The starting design is a 74-residue minibinder that lays its N-terminal loop against a target, Internal virion protein A, and rests its first and third helices on the neighbouring surface.

Target sequence: MMTLKKLTIGHLQDFLQNVRPLDIQEAEMGGVRFADTPLEELEECRCLVDENDNVYAIGGVEPIPDTDNVGAVWMLCTHRVEEHPIRFLKASKELLDFYLHVYKILANRAWLGNDLHIKWLTWMGANWQHKTPNDQCQYFYFQRKETPK

Starting binder sequence: MIRYRRRDRRRGGYYSKLNDALEDFVLALLTGGDYDPEAAEEEAEARVEDPDDEEALHERRRAYRLAVLERLRQ

A model of the two together, with the target as the first chain:
């Protein structure tokens, strides 16, 4: 059973030992260098772990200013996602549904070179939009469903 | 997925082009295209006395953004 937890230094160390190389490359495209991340920024991050506290992914949602309930969703994965894809998909689908009760729209861009993220986002029902001007990334969003049933 | 970080005053008020681009995408999406990032940039540049004053440019772009959102609420 997978659980969402606050990211601790121990979780970050496990993540960095197991992170997919393409996910490191994608983070660096966004200007993120994990060795330089202040501890207080870790408090805003979450991690998805199994029953043995093995990290599958880190991520979160950041509110976008001056919008009405729009969040920037992000996630980076360890190779464990590829080893146990069904567990990860079920847990991440539940988390997406949860965040769409908090935010009307979840949005971001994804690097087209990172096949795992593109397949995952497509499987999750992302609405793909235009590419960035350099054609390296593509914008997407998830939208809260109107009235259930 | 590329992490978006909110502007943080502790970092000297500097401004990230990646954050701006995501915000522009979202506002264009929310407004059905009424928010035009190119027009926001042109409006800011026309109103700011010093084009190297990044804080003033950001404030003018934000003012345009808020005016569009306010119009849509009416």
């Amino acid at each position: 059973m997978m659980t969402l937890k606050k990211l601790t230094i121990g979780h970050l160390q496990d993540f960095l030992q197991n992170v997919r190389p393409l996910d490191i490359q994608e983070a660096e495209m966004g200007g993120v260098r994990f060795a330089d991340t202040p501890l207080e920024e870790l408090e805003e991050c979450r991690c998805l772990v199994d029953e043995n506290d093995n990290v599958y992914a880190i991520g979160g949602v950041e509110p976008i200013p001056d919008t009405d309930n729009v969040g920037a969703v992000w996630m980076l994965c360890t190779h464990r996602v590829e080893e146990h894809p069904i567990r990860f998909l079920k847990a991440s689908k539940e988390l997406l549904d949860f965040y769409l009760h908090v935010y009307k729209i979840l949005a971001n861009r994804a690097w087209l070179g990172n096949d795992l993220h593109i397949k995952w986002l497509t499987w999750m029902g992302a609405n793909w939009q235009h590419k960035t001007p350099n054609d390296q990334c593509q914008y997407f969003y998830f939208q809260r469903k109107e009235t259930p049933k | 997925m590329i992490r978006y970080r909110r502007r943080d005053r502790r970092r000297g008020g500097y401004y990230s082009k990646l954050n701006d681009a995501l915000e522009d995408f979202v506002l264009a999406l929310l407004t059905g295209g009424d928010y035009d990032p190119e027009a926001a940039e042109e409006e800011a540049e026309a109103r700011v006395e010093d084009p190297d004053d990044e804080e003033a440019l950001h404030e003018r772009r934000r003012a345009y953004r808020l005016a569009v959102l306010e119009r849509l609420r009416q």

The binder's M1 sits among hydrophobic target residues and pairs its backbone with the target's M75. Along helix 1, binder residues L22, F25, V26, L29 and L30 cover a patch that includes the target's I64, V70, Y139 and Y141. From helix 3, R62 and R65 form salt bridges with the target's D66.

All structures and binding effects here come from computer modelling, not measurement. Each design mutates the best one so far, called the parent.

## L18E

In helix 1, L18 packs against the target's R109 and hydrogen-bonds to it through the backbone. Is L18E predicted to retain, exceed or fall short of the parent's binding?

It retains it in the model, so the parent stays. Glutamate still touches R109, but the hydrogen bond goes, as do salt bridges from binder R11 and R65. Favourable charge beside R109 may offset these losses.

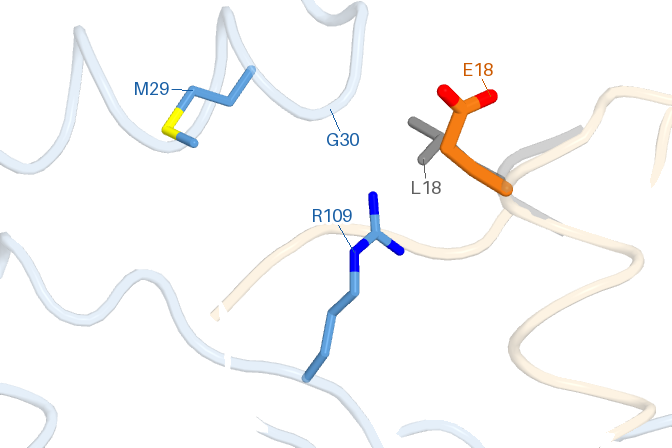
L18E beside target M29, G30 and R109, with the old side chain gray, the new one orange and target residues blue. These views use one predicted model apiece and draw its polar contacts as dashes; the text goes by what most predictions agree on, which may be fewer bonds.

## R3P

R3, in the binder's N-terminal loop, lies against the target's W74. Is it true that R3P would leave binding unaffected?

No, predicted binding rises, and R3P is carried forward. Proline keeps W74 and adds the target's A27, V32 and F34, while binder I2 and Y4 gain backbone hydrogen bonds. A compact, nonpolar ring probably suits this hydrophobic patch and steadies the loop.

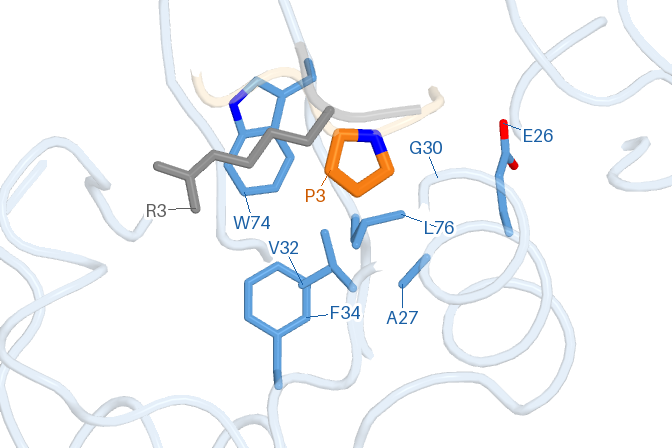
R3P with target A27, V32, F34 and W74.

## L27V

L27, in helix 1, only grazes the target's D66 and T67. Would you call L27V a gain or a loss for binding?

Seemingly neither: the prediction is a wash, and the parent stands. Valine makes no lasting target contact, suggesting that leucine's light touch contributes little.

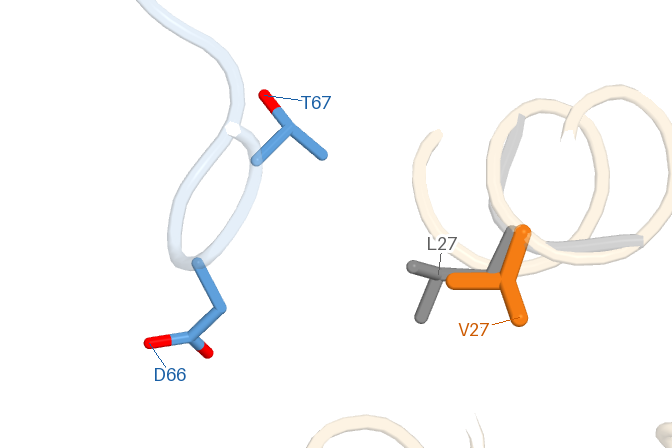
L27V near target D66 and T67.

## M1S and Y14I

Binder M1 nestles among the target's V73, W74, M75, W120, L121 and F140, while Y14 in helix 1 hydrogen-bonds to the backbone of target G31. Does M1S with Y14I match, beat or trail the parent?

It trails in predicted binding and is dropped. Serine keeps the backbone hydrogen bonds but packs only against F140, and I14 has no stable contact. Lost hydrophobic packing is a plausible cause, though this design cannot separate the mutations.

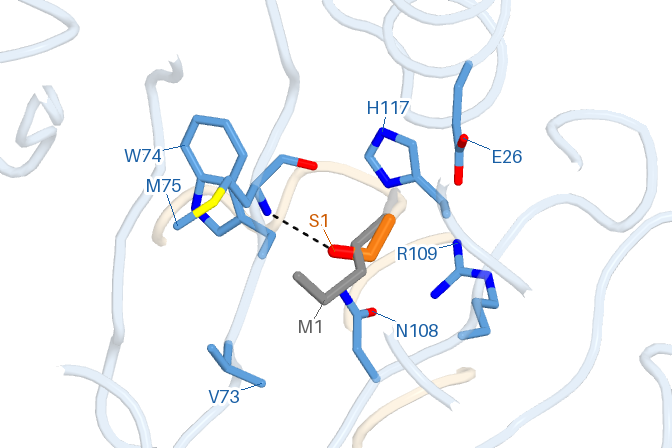
M1S with target E26, V73, W74, M75 and H117.

## L22T

From helix 1, L22 contacts the target's N108, R109 and Y139. Would L22T leave binding as it is?

Yes, predicted binding is essentially unaffected, and the parent is kept. Threonine gives up Y139 but hydrogen-bonds to N108 and R109, apparently trading packing for polar contacts of similar worth.

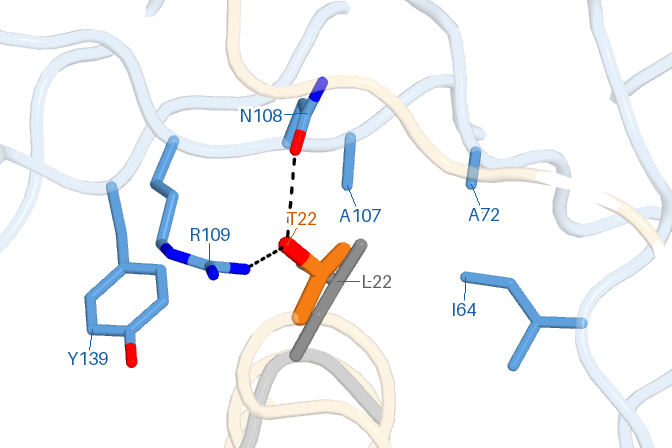
L22T with target N108, R109 and Y139.

## L27R

The binder's L27 brushes the target loop at D66 and T67. Is L27R a gain or a loss, in your view?

A loss, by prediction, so it is set aside. Arginine hydrogen-bonds to the backbone of target P65, which does not explain the drop. Confining a long, charged side chain there may cost more than the bond returns.

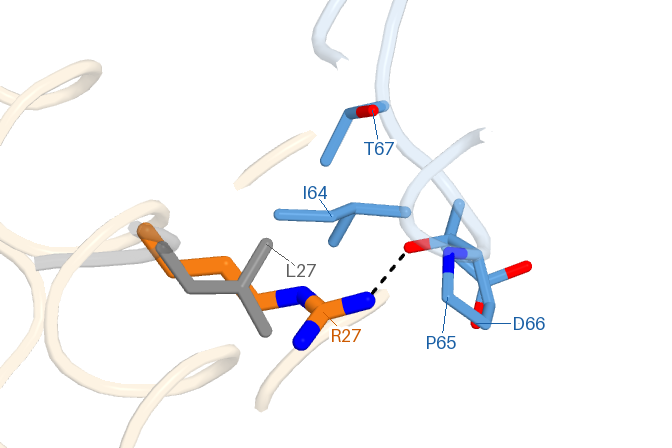
L27R beside target I64, P65, D66 and T67.

## M1N

Binder M1 fills the hydrophobic pocket around the target's W120, and its backbone bonds to target E26, M75 and H117. Does M1N retain, exceed or fall short of the parent's binding?

It is predicted to fall short, and methionine stays. Asparagine touches target W74, A110, L121 and F140, but loses the packing with V73, M75 and W120 and the bond to E26. As the serine design also suggests, this pocket seems to prefer a long, nonpolar side chain.

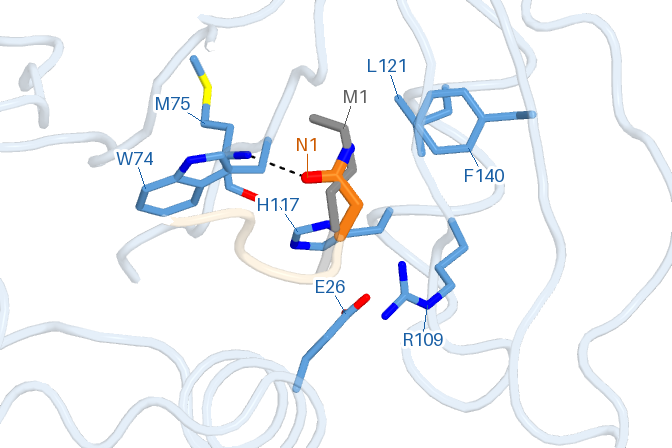
M1N among target W74, M75, L121 and F140.

## E41L and E42R

The binder's E41 and E42, in helix 2, have no regular contact with the target. Is it true that E41L with E42R would leave binding unaffected?

Yes, computed binding is about the same, and the pair is not adopted. Neither new side chain engages the target, and contact shifts elsewhere appear to balance out.

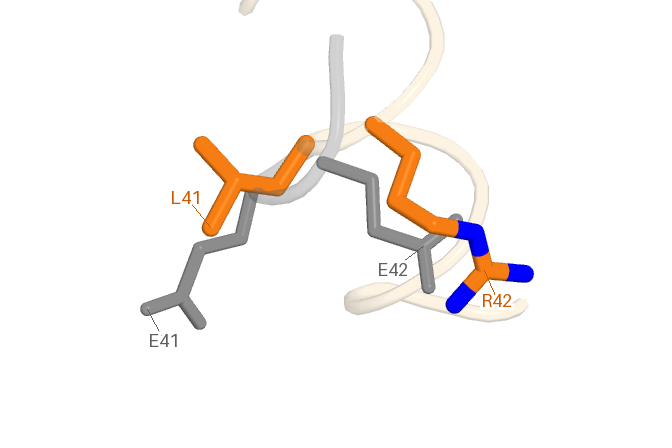
The binder's E41L and E42R, with no target residue close enough to draw.

## P3E and A21V

Binder P3 rests on the target's A27, V32, F34 and W74, while A21 in helix 1 just reaches target Y139. Would P3E with A21V be a gain or a loss?

Seemingly a large loss in predicted binding, so the parent remains. The model cannot place this binder reliably, leaving no contacts to interpret. Charge in a hydrophobic patch, crowding by valine, or both could be responsible.

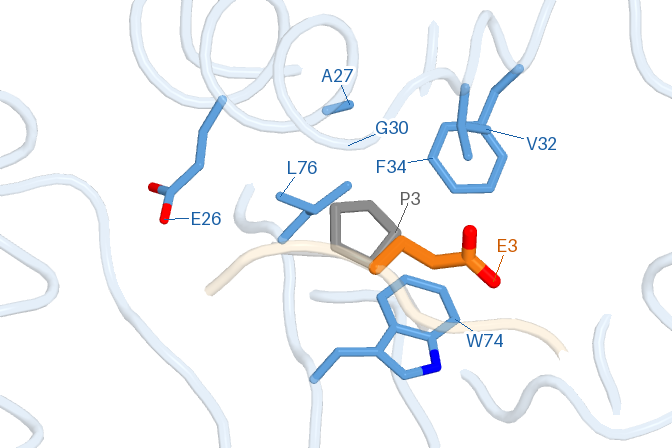
P3E with target A27, V32, F34 and W74.

## L22F

Binder L22 lies against the target's N108, R109 and Y139. Does L22F equal, surpass or fall below the parent?

It about equals it in predicted binding and is not kept. Phenylalanine adds the target's I64, A72 and A107, but binder Y14 and L18 lose contacts. The site seems to accept different sizes without rewarding bulk.

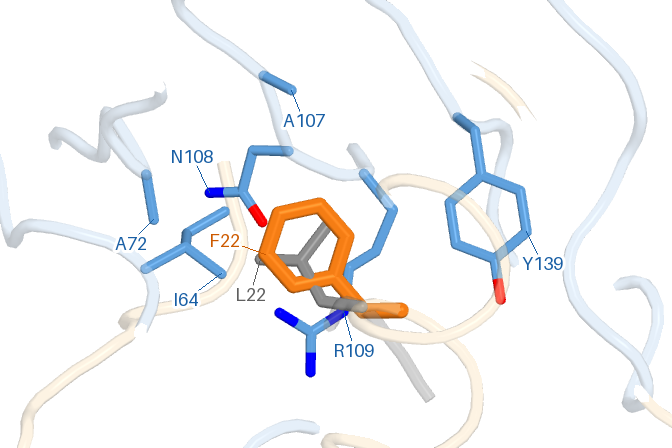
L22F with target I64, A72, A107, N108, R109 and Y139.

## L27V and Y64I

Binder L27 skims the target's D66 and T67, and binder Y64, in helix 3, makes no consistent target contact. Would L27V with Y64I leave binding unchanged?

No, predicted binding rises, and both mutations join the parent. Neither new residue holds a target contact. Binder Y4 and L22 gain the target's I64, and binder L29 gains target I105, but L27V alone does the same without benefit. Y64I therefore seems to matter, by itself or with L27V, for reasons the contacts do not show.

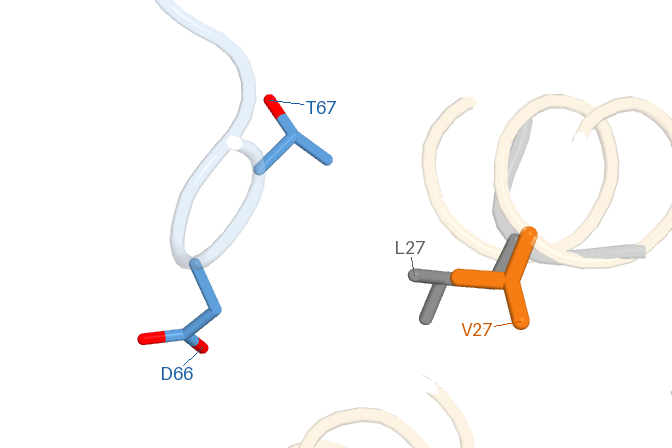
L27V beside target D66 and T67.

## L18V and L30Q

In helix 1, L18 touches the target's G30 and bonds through its backbone to target R109, while L30 leans on target V70. Do you expect a gain or a loss from L18V with L30Q?

The model expects a loss, and both are dropped. V18 keeps leucine's contacts. Q30 still meets V70 and hydrogen-bonds to the backbone of target D68, but the binder loses its packing from Y4 to target I64 and from L29 to target I105, plus the salt bridge from R6 to target E62. Glutamine may shift the helix, though neither mutation is tested alone.

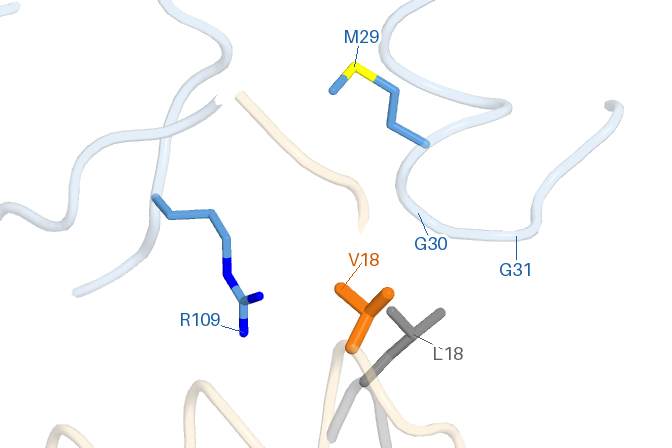
L18V with target M29, G30, G31 and R109.

## L18F

Binder L18 meets the target at G30 and R109. Does L18F retain, exceed or fall short of the parent's binding?

It is predicted to retain it, leaving the parent in place. The ring spreads over the target's M29, G30 and G31, perhaps compensating for the lost backbone bond to R109.

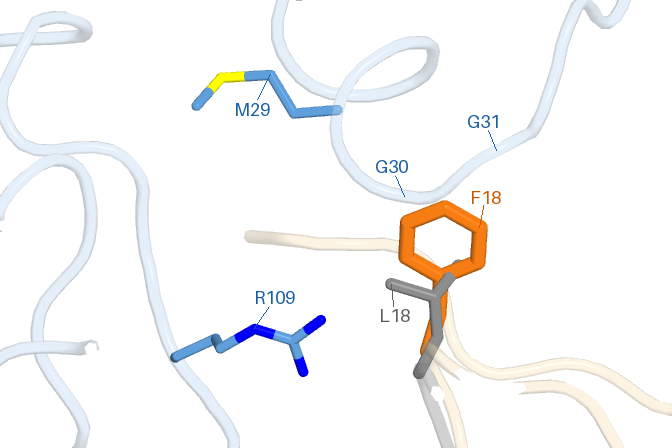
L18F beside target M29, G30, G31 and R109.

## I2A

In the binder's loop, I2 packs against the target's E26, R109 and C137, with backbone bonds to target E26, N108 and R109. Is it true that I2A would leave binding unaffected?

Yes, essentially, according to the model, and the parent is unchanged. Alanine keeps only the packing with E26 and the bond to N108. Despite its many contacts, isoleucine appears dispensable.

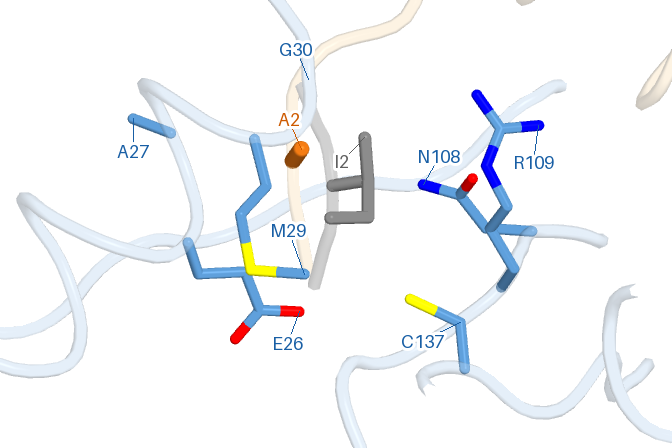
I2A with target E26, N108, R109 and C137.

## L30F

L30, in helix 1, sits on the target's V70. Is L30F a gain or a loss?

Seemingly a loss in computed binding, so leucine stays. Phenylalanine touches V70 and also target I105, which binder L29 gives up. Binder Y4 and R6 lose the same contacts as in the design containing L30Q, suggesting that leucine's shape helps the surrounding interface sit well.

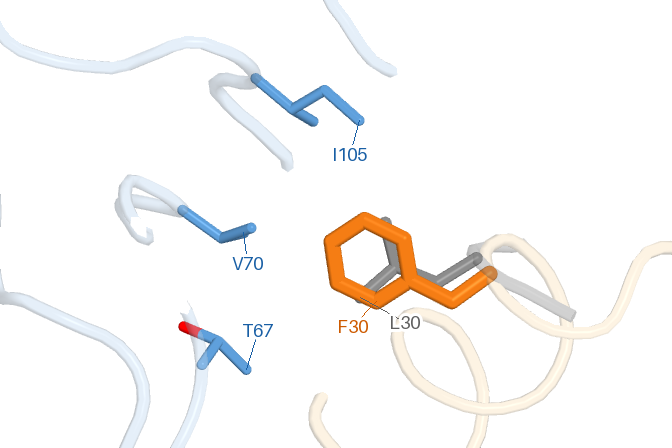
L30F with target T67, V70 and I105.

## Y14V

In this parent, Y14 of helix 1 only brushes the target's G31. Does Y14V match, beat or trail the parent?

It matches it in predicted binding and is not carried forward. Valine has no stable target contact, so the tyrosine probably adds little.

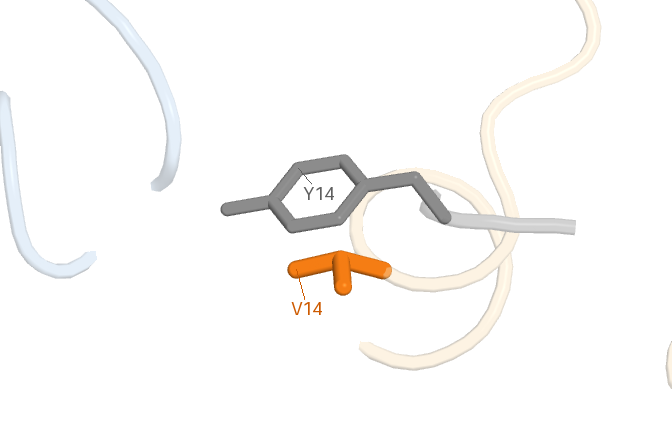
Y14V, with the old binder laid onto the new pose and no target residue near enough to draw.

## F25V

F25, in helix 1, lies across the target's Q129, Y139 and F140. Would F25V leave binding unaffected?

No, predicted binding drops, and phenylalanine stays. Valine reaches only Y139, likely because it is too short to span the surface that the ring covers.

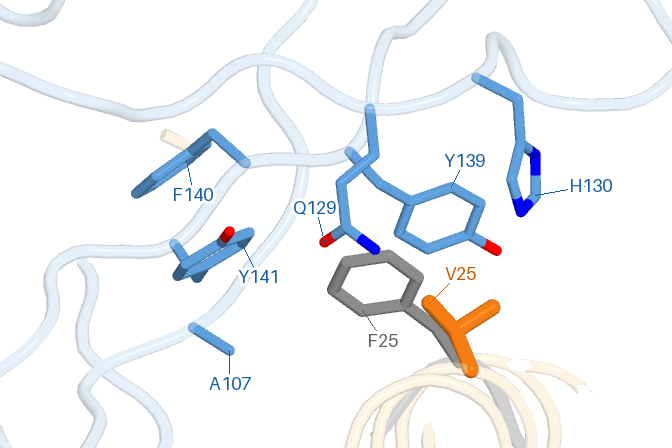
F25V with target Q129, Y139 and F140.

## E41L

The binder's E41, in helix 2, has no lasting target contact. Would you judge E41L alone a gain or a loss?

Seemingly a gain in predicted binding, and it is kept. L41 also stays off the target, while binder R5 gains packing with the target's L42 and W74. The effect is presumably indirect, perhaps through leucine's preference for helices. The earlier neutral design has both E42R and a different parent, and either could explain the contrast.

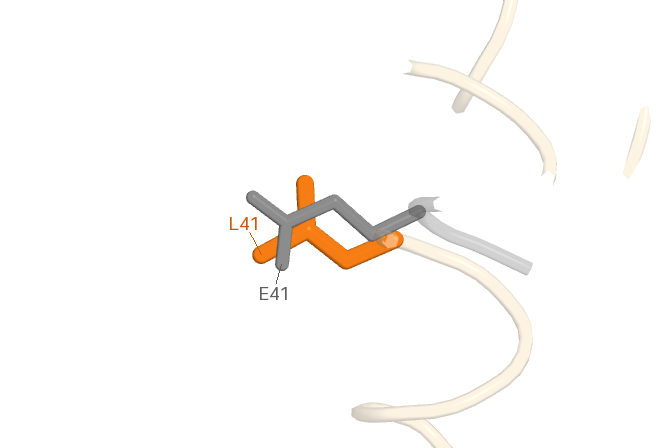
The binder's E41L, with no target residue close enough to draw.

## What the target wants

The best design carries R3P, L27V, E41L and Y64I. Its predicted binding is far better than the starting design's, and its interface is modelled with confidence.

Final binder sequence: MIPYRRRDRRRGGYYSKLNDALEDFVVALLTGGDYDPEAALEEAEARVEDPDDEEALHERRRAIRLAVLERLRQ

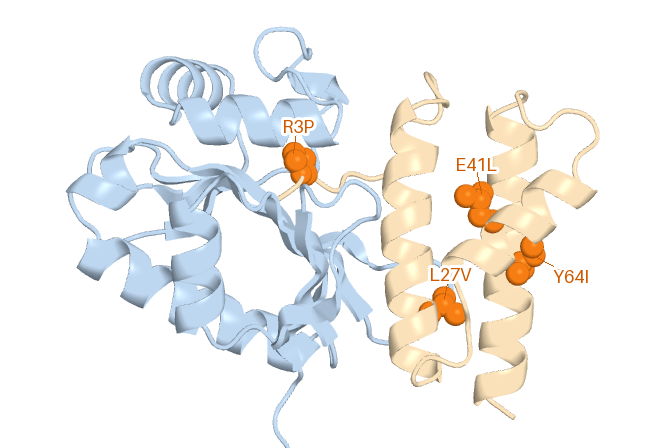
The final complex, with the target pale blue, the binder pale orange and side chains that differ from the start as orange spheres.

The predictions favour a binder anchored by its N-terminal loop, with a long, nonpolar methionine at position 1 in the pocket by the target's W120, a proline at position 3 against the target's W74, and backbone hydrogen bonds along the loop. On helix 1 they favour a broad aromatic ring at position 25 and leucine at 30. Helix 3 supplies salt bridges to the target's D66 and D68, though no mutation tests them directly.

Binder positions 2, 14, 18 and 22 tolerate the single mutations tried. Away from direct contact, the predictions favour leucine at binder position 41 and isoleucine at 64 alongside valine at 27. They argue against short polar residues at position 1, a small side chain at 25, arginine at 27, phenylalanine at 30, L18V with L30Q and, most strongly, P3E with A21V.